Designing an antibody against Bacillus subtilis YitI

An arginine on one of the target's strands is our landmark, and the starting antibody meets its positive charge with aspartates. Around it lie more arginines, polar loops and a small hydrophobic patch. The target is YitI, an uncharacterized N-acetyltransferase from Bacillus subtilis. All the structures and binding effects here are predicted by computation, and none is measured in a laboratory.

Here is the target sequence: MLEVKTISVEDTYEIRHRILRPHQSIEQCKYKEDHAEGSFHLGVFYDGTLISIASFSPQSQPLLTEASAYRLRGMATLEGYRDQKAGSTLIKHAEHKLAESGVQAVWCNARHHVKGYYAKLGWKELGEPFDIPGIGNHIVMYKTLRTSR

And here is the starting antibody Fv: VH: QVQLPESGPRLVKPSETLSLTCSVSGETNPNVDNTWTWIRQHPGKGLEWIGNINDNGNTDYSPSLKTRLTISIDTSKNQFYLRLNSATAADTAVYYCARTLSLDYPDHYDVGGLYVWGQGTTVTVSS VL: DIVMTQSPLSLPVTPGEPASISCRSSQSLVNRFGENLLDWYLQKPGQSPQLLIYLASNRFSGVPDRFSGSGSGTYFTLKISRVEAEDVGVYYCMQNYQLPPTFGQGTKVEIK

Backbone model:
Amino acid sequence: MLEVKTISVEDTYEIRHRILRPHQSIEQCKYKEDHAEGSFHLGVFYDGTLISIASFSPQSQPLLTEASAYRLRGMATLEGYRDQKAGSTLIKHAEHKLAESGVQAVWCNARHHVKGYYAKLGWKELGEPFDIPGIGNHIVMYKTLRTSR
Amino acid sequence: QVQLPESGPRLVKPSETLSLTCSVSGETNPNVDNTWTWIRQHPGKGLEWIGNINDNGNTDYSPSLKTRLTISIDTSKNQFYLRLNSATAADTAVYYCARTLSLDYPDHYDVGGLYVWGQGTTVTVSS
Amino acid sequence: DIVMTQSPLSLPVTPGEPASISCRSSQSLVNRFGENLLDWYLQKPGQSPQLLIYLASNRFSGVPDRFSGSGSGTYFTLKISRVEAEDVGVYYCMQNYQLPPTFGQGTKVEIK
């Protein structure tokens, strides 16, 4: 049974380190925006165990015209749980939360070859694919948010 | 066109502090995280990683230097700094600053190579 | 610390001929995504190092396609299909799998 909850940023550090930045120190798992006003962090729990995380912070993107935008970063799911839809469940929960708060868009960076995951969630490409020196080919993905009825 | 000139005293006396500045100029990409790195090359020898600092001020240090080492950043001046206390002749080297980019994605985080290097500055530790 | 061992340490070459440099790590550099956290740098005479290859096999932007990287785990190779005069210098491999990042000793490539 999956449960999405707001968590503290400190609750994200172990999974950020283990999944995203295992070759760096825990200090590199602390984002500048983690404590910015309006930032929030979500966890997905499977039978009480935290298995998936993501963080959302106010951050503009040069190609977005929307006045209020949030960046998704720090999203990670533990290796044994990646077939459970934890990530999509988390993102859908965040989209509703942001829309209810009046936020107009959410965006993230994606490796170009995984953009299909976000496309299934209704996210679109923003701008052209770009190469980042020493890393590879990427695209910004975004979704315009509205309050549903 | 990022440039990373290093500056600081070329001669340091033993037991004194080795202090260097790396100035950052040129284009930056707001979509990526920067990691600023110090590397040194002893006379006639290979390269040694010293440590790094990101734009948040978070550092990683070489374990062999950690007790003497401070790396700091001033984003308002676009500069980052190396301080190595209690210098000895073994610290004589060419010191380089370098830039690495990183990018955060869902389920993955990449750190690139040291794709931009400064020109290097020679520091001699001698009486 | 991960020890990086290059071979050969000195490599005289004739222009137009191939060259090959090996790099061995004291432990695997493969992360959980199958990526090898191994880079190659060239330091030309009197210059700073420059990035050639990242993640074992990807050429950095602007690097000629005569350079190629291969290998996985603990053994990696940099190849130059036809050496040119501008390719002289010292080649270094570097692991970024674990702190601290460490370099090989360097391979000096020079024209005979």
């Amino acid at each position: 049974m999956l449960e999405v909850k707001t968590i503290s940023v400190e609750d994200t550090y172990e999974i950020r380190h283990r999944i995203l930045r295992p070759h760096q120190s825990i200090e590199q798992c602390k984002y500048k925006e983690d404590h910015a006003e309006g930032s929030f962090h979500l966890g997905v729990f499977y039978d009480g165990t935290l298995i998936s995380i993501a963080s959302f912070s106010p951050q503009s993107q040069p190609l977005l015209t929307e006045a209020s935008a949030y960046r998704l970063r720090g999203m990670a799911t533990l290796e044994g749980y990646r077939d459970q839809k934890a990530g999509s469940t988390l993102i859908k929960h965040a989209e509703h939360k942001l829309a209810e708060s009046g936020v107009q868009a959410v965006w993230c960076n994606a490796r170009h070859h995984v953009k299909g995951y976000y496309a299934k969630l209704g996210w679109k490409e923003l701008g052209e694919p770009f190469d980042i020196p020493g890393i590879g080919n990427h695209i910004v993905m975004y979704k315009t948010l509205r309050t549903s009825r | 066109q990022v440039q990373l000139p290093e500056s600081g005293p070329r001669l340091v006396k033993p037991s004194e502090t080795l202090s260097l500045t790396c100035s950052v100029s040129g284009e930056t990409n707001p979509n990526v995280d920067n990691t600023w790195t110090w590397i040194r090359q002893h006379p006639g020898k290979g390269l040694e990683w010293i440590g790094n600092i990101n734009d948040n001020g978070n550092t990683d240090y070489s374990p062999s230097l950690k007790t003497r080492l401070t790396i700091s950043i001033d984003t308002s001046k676009n500069q980052f700094y190396l301080r190595l206390n209690s210098a000895t002749a073994a610290d004589t080297a060419v010191y380089y600053c370098a830039r690495t980019l990183s990018l955060d994605y869902p389920d993955h985080y990449d750190v690139g190579g040291l794709y931009v290097w400064g020109q290097g500055t020679t520091v001699t530790v001698s009486s | 610390d991960i020890v990086m061992t290059q071979s050969p340490l000195s490599l005289p070459v004739t222009p137009g001929e191939p060259a090959s440099i090996s790099c061995r790590s004291s432990q695997s550099l493969v992360n959980r995504f199958g990526e090898n956290l191994l880079d190659w740098y060239l330091q030309k005479p009197g210059q700073s190092p420059q990035l050639l290859i990242y993640l074992a096999s990807n050429r950095f932007s602007g690097v000629p396609d005569r350079f190629s990287g291969s290998g996985s785990g603990t053994y990696f190779t940099l190849k130059i299909s036809r050496v040119e005069a501008e390719d002289v210098g010292v080649y270094y491999c570097m692991q970024n799998y674990q702190l601290p990042p460490t370099f090989g000793q360097g391979t000096k490539v020079e024209i005979k």

We number residues sequentially along each chain, so our landmark is target R73. Antibody residues are marked heavy or light. Each variant is compared with the working design, the best one so far.

We begin with heavy N56Y, which is predicted to weaken binding greatly. In CDR-H2, the asparagine hydrogen-bonds to the backbone of target K30 and lies against target K32. Tyrosine keeps the K32 contact but gives up the bond. A ring apparently cannot replace a short amide that reaches the target's main chain, so the asparagine stays.

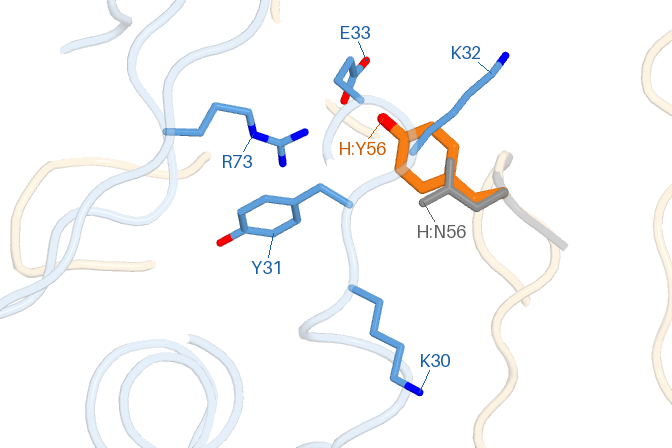
Heavy N56Y near target K30 and K32, with the old side chain in gray, the new one in orange and target residues in blue. These views use one predicted model apiece and draw its polar contacts as dashes; only those that persist from model to model count as bonds in the text.

Light Y54R is predicted to strengthen binding. This framework tyrosine rests against target G134 and I135. Arginine lets go of I135 but adds a hydrogen bond to the backbone of G134. Glycine leaves its main chain accessible, which probably suits a long, flexible donor. The mutation joins the working design.

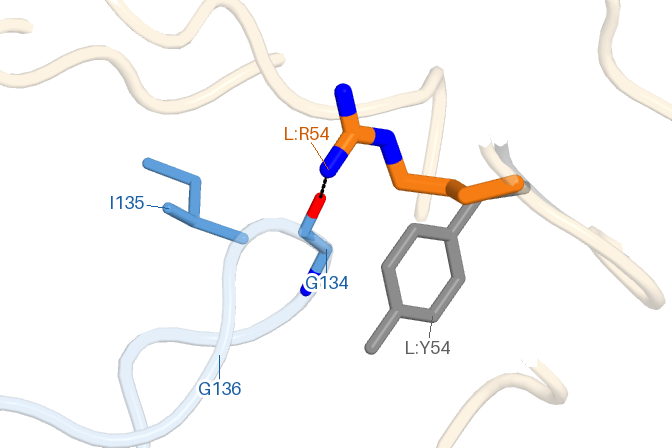
Light Y54R beside target G134 and I135.

Heavy S102R gives a predicted loss. The serine, in CDR-H3, only grazes target I135, whereas arginine brings a positive charge close to target R21. Farther away, heavy N31 loses contacts with target Q59, R71 and W107. Added bulk, compounded by repulsion, is a plausible cause. We keep serine.

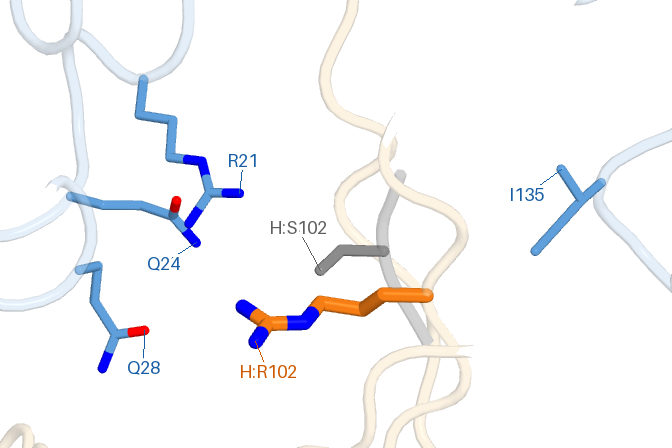
Heavy S102R with target R21 and I135.

The combination heavy N58R+Y109H+Y115L is predicted to be neutral. Heavy R58 trades hydrogen bonds with target E27 and Q28 for a salt bridge to E27, but also approaches the positive target K30. Heavy H109 still hydrogen-bonds to target R21, though it leaves L20, and heavy L115 still touches target P133. Gains and costs may cancel, and the working design is unchanged.

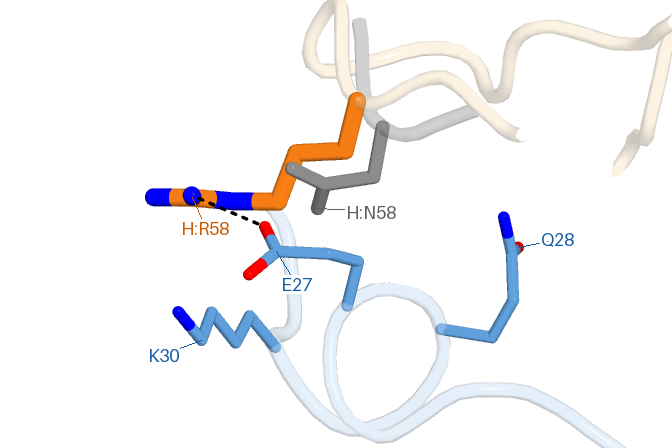
Heavy N58R near target E27, Q28 and K30.

For heavy N58W+D60N with light F33V, we see a large predicted loss. Tryptophan lies against target E27 without the asparagine's hydrogen bonds. Heavy N60 drops the aspartate's bonds to target S25 and Q28, and heavy D33 loses its salt bridges, including the one to target R73. Light 33 makes little contact either way. Stripping polar partners from this polar surface is the likely problem, though no mutation is isolated. We keep none.

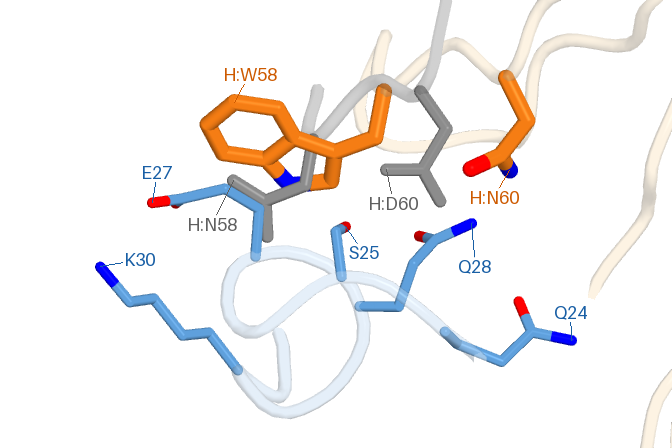
Heavy N58W+D60N facing target S25, E27 and Q28.

Heavy N31S with light N31S is predicted to be beneficial. In CDR-H1, serine keeps the backbone hydrogen bonds to target R71 and N109 and the contact with W107, and exchanges a side-chain bond to Q59 for one to N109. In CDR-L1, serine settles against target H23, where asparagine had no stable contact. The shorter side chains may allow a closer fit. We cannot divide the credit, and both carry forward.

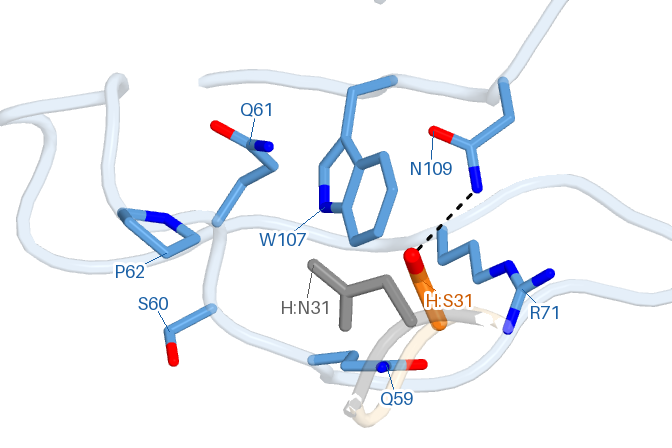
Heavy N31S among target Q59, R71, W107 and N109.

Heavy V32I+D107N with light Q98S brings a predicted gain. Heavy 32 stays against target I132, and light 98 remains at the fringe of target H23. Heavy N107 keeps the hydrogen bonds to the backbone of target M75 and T77. It gives up a salt bridge to target R82 while still touching that residue, and adds contact with I19. Better packing could contribute, but the contacts do not clearly explain the gain. All three enter the working design.

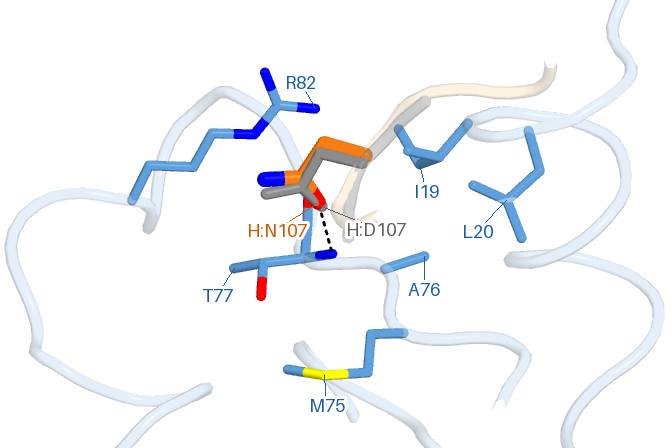
Heavy D107N with target I19, M75, T77 and R82.

Heavy N54L+N107T with light L99V is predicted to be strongly deleterious. Heavy L54 touches target Q28 but cannot hydrogen-bond to it as asparagine does. Heavy T107 holds the backbone pairing with target M75, yet loses T77, I19 and R82, perhaps because it is too short. Light 99 hardly engages the target with either side chain. Heavy Y109 also loses its bond to target R21. The missing hydrogen bonds probably add up, and we set the variant aside.

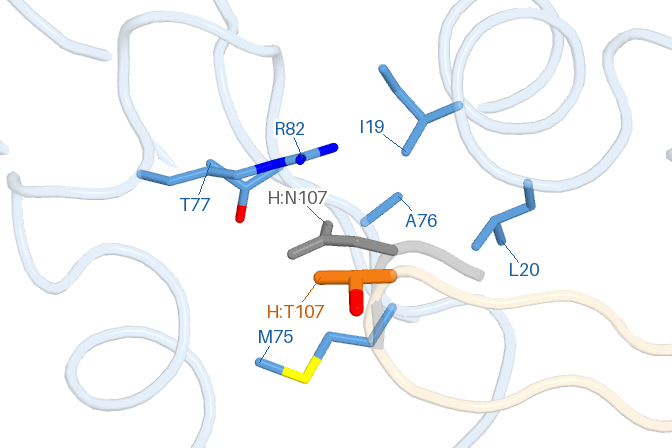
Heavy N107T with target I19, M75, T77 and R82.

With heavy S102L, predicted binding weakens sharply. Leucine presses against target R21, and heavy Y109 loses its hydrogen bond to that arginine. Heavy N58 also releases the backbone of target E27. Since both a charged and an uncharged replacement fare badly at heavy 102, size looks like the shared difficulty. Serine stays.

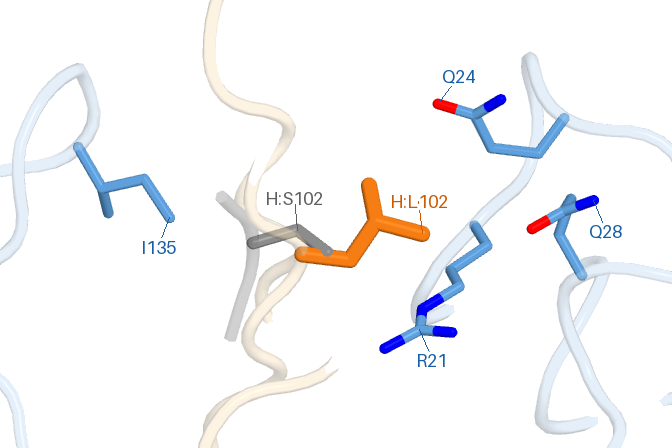
Heavy S102L with target R21 and I135.

Heavy P30F+D33T+D110M produces a large predicted loss. The phenylalanine finds target P62, but heavy T33 surrenders the salt bridge to target R73. Heavy M110 surrenders the one to target R111 while staying against I135. Leaving these arginines with fewer acidic partners is a reasonable suspect, although replacing proline could also reshape CDR-H1. None carries forward.

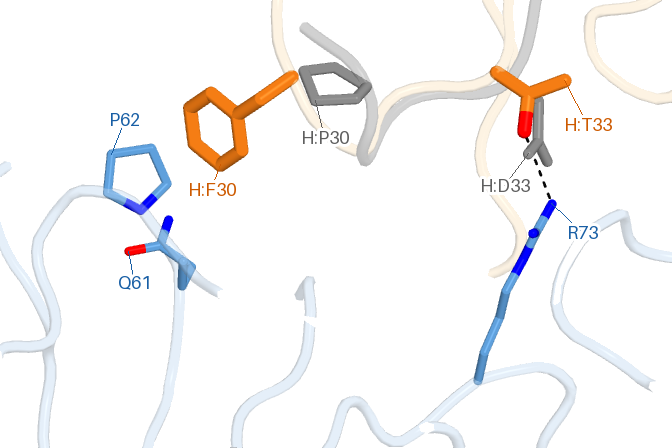
Heavy P30F+D33T near target P62 and R73.

The pair heavy S31D+L101Y is predicted to weaken binding substantially. Heavy D31 bonds to target Q59 but lets go of N109. Leucine at heavy 101 lies against target I132 and P133, whereas tyrosine touches I132 and I135 and bonds to the backbone of P133. Elsewhere, heavy N58 and Y109 lose their bonds to target E27 and R21. The larger side chains may shift the fit, so we keep serine and leucine.

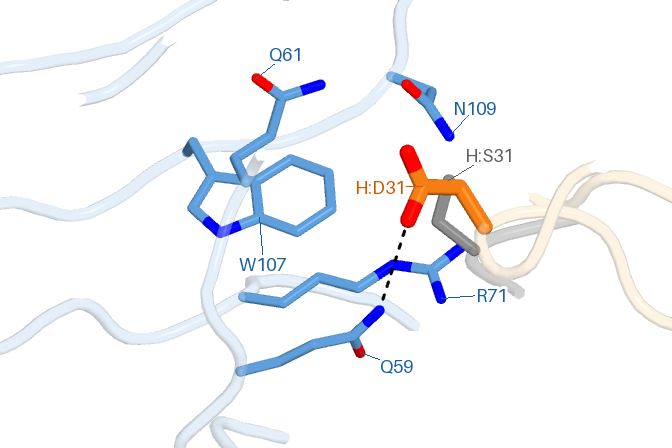
Heavy S31D among target Q59, R71, W107 and N109.

Heavy N107L+G112V is predicted to be highly deleterious. Leucine touches target R82 but leaves I19 and makes neither of the bonds to M75 and T77. Valine adds contact with target G134 and I135, while heavy L101 comes away from I132 and P133. Hydrophobic bulk seems a poor exchange for backbone recognition, though either mutation could be responsible. We take neither.

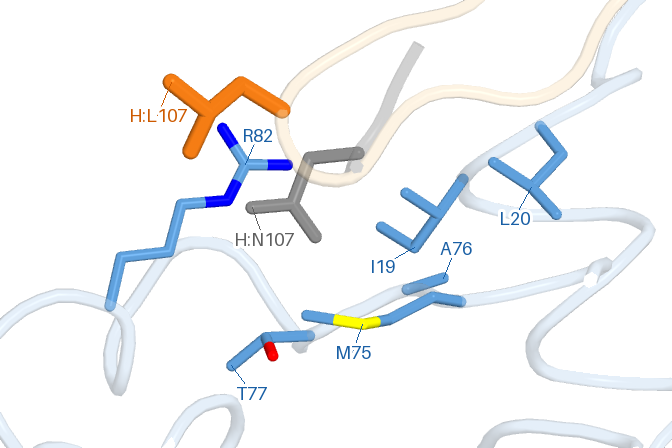
Heavy N107L with target I19, M75, T77 and R82.

Light S98V leaves predicted binding about the same. The CDR-L3 serine just brushes target H23, and valine makes no lasting contact. This position probably contributes little, and serine remains.

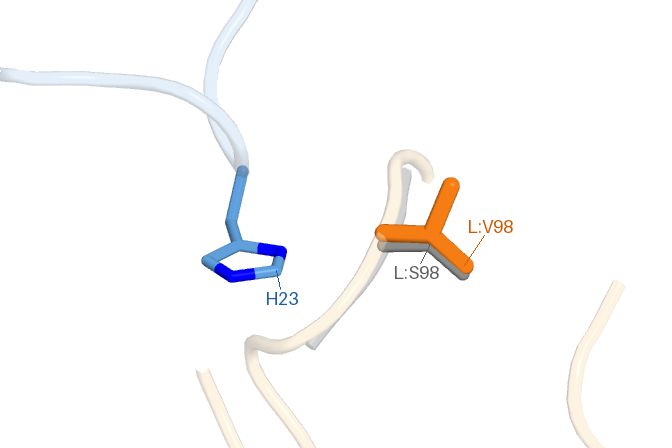
Light S98V near target H23.

A large predicted loss follows from heavy Y105D+Y109R. Heavy D105 gains a salt bridge and a backbone hydrogen bond with target R111, but loses the ring's contact with V114. Heavy R109 still lies against target L20 and R21, but replaces a hydrogen bond to R21 with a like charge beside it. Repulsion and lost packing may outweigh the new ion pair. Both tyrosines stay.

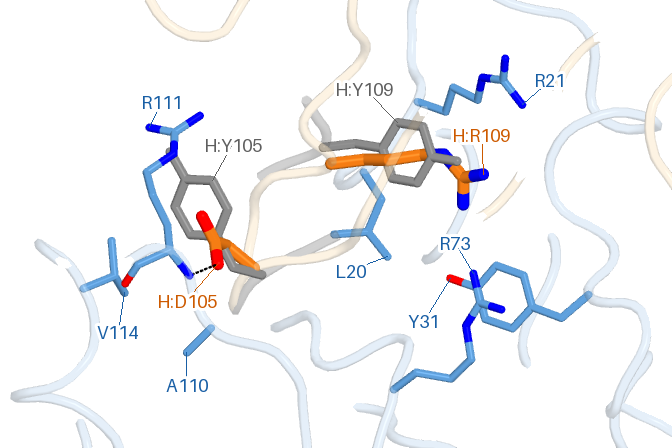
Heavy Y105D+Y109R with target L20, R21, R111 and V114.

Heavy G112Q with light L37N is predicted to weaken binding markedly. Glutamine reaches target I135 and the backbone of P133, but heavy L101 leaves I132 and P133, as in the variant with valine here. Light N37 largely loses the leucine's contact with target H23. CDR-H3 may need the compactness of glycine, though neither replacement is tested alone. The working design stands.

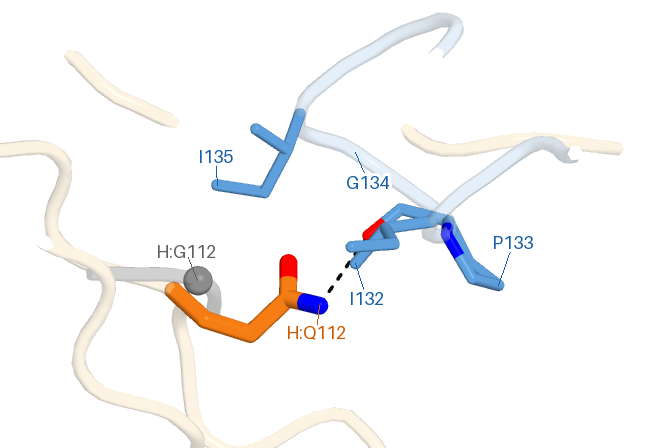
Heavy G112Q beside target I132, P133 and I135.

Heavy N107D+D110S is predicted to be neutral. Aspartate at heavy 107 restores the salt bridge to target R82 and keeps the bonds to M75 and T77. Serine at heavy 110 loses the salt bridge to target R111, while heavy H108 gains a hydrogen bond to that arginine. These changes may offset one another, which suggests that the R111 bridge is replaceable. We adopt neither mutation.

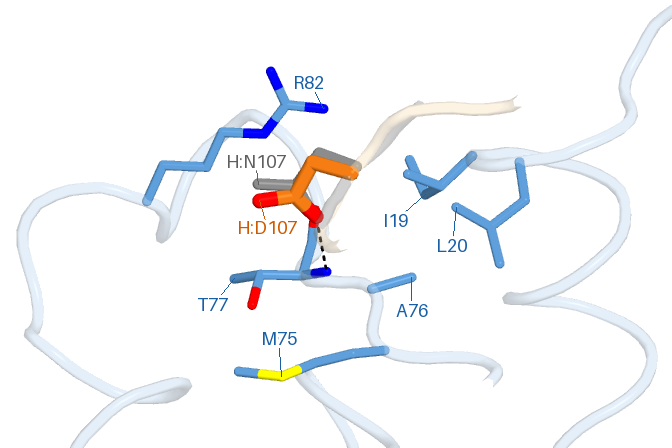
Heavy N107D with target I19, M75, T77 and R82.

The best design overall carries heavy N31S+V32I+D107N and light N31S+Y54R+Q98S. It is predicted to bind much more strongly than the starting antibody, and its modelled interface is confident.

Its sequence is: VH: QVQLPESGPRLVKPSETLSLTCSVSGETNPSIDNTWTWIRQHPGKGLEWIGNINDNGNTDYSPSLKTRLTISIDTSKNQFYLRLNSATAADTAVYYCARTLSLDYPNHYDVGGLYVWGQGTTVTVSS VL: DIVMTQSPLSLPVTPGEPASISCRSSQSLVSRFGENLLDWYLQKPGQSPQLLIRLASNRFSGVPDRFSGSGSGTYFTLKISRVEAEDVGVYYCMQNYSLPPTFGQGTKVEIK

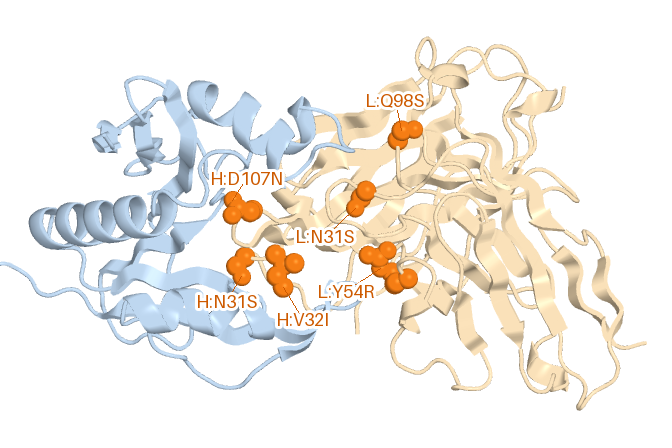
The final complex, with the target in pale blue, the antibody in pale orange and the side chains that differ from the start as orange spheres.

So what does YitI want from a binder? The predictions favor side chains that reach its exposed backbone: asparagine at heavy 56 for target K30, arginine at light 54 for target G134, and asparagine or aspartate at heavy 107 for target M75 and T77. The favored design also places aspartates at heavy 33 and 104 against target R73, polar partners at heavy 54, 58 and 60 along target S25, E27 and Q28, and a hydrogen-bonding ring at heavy 109 beside target R21. Hydrophobic contact comes from heavy I32 and L101 at target I132, and from heavy Y105 and P106 at target V114, Y117 and Y118.

Small residues are favored at heavy 31, 102 and 112 and at light 31, though only heavy 102 is tested alone. The predictions argue against bulk at heavy 102, positive charge beside target R21, and trading short polar side chains for hydrophobic ones that cannot make their hydrogen bonds.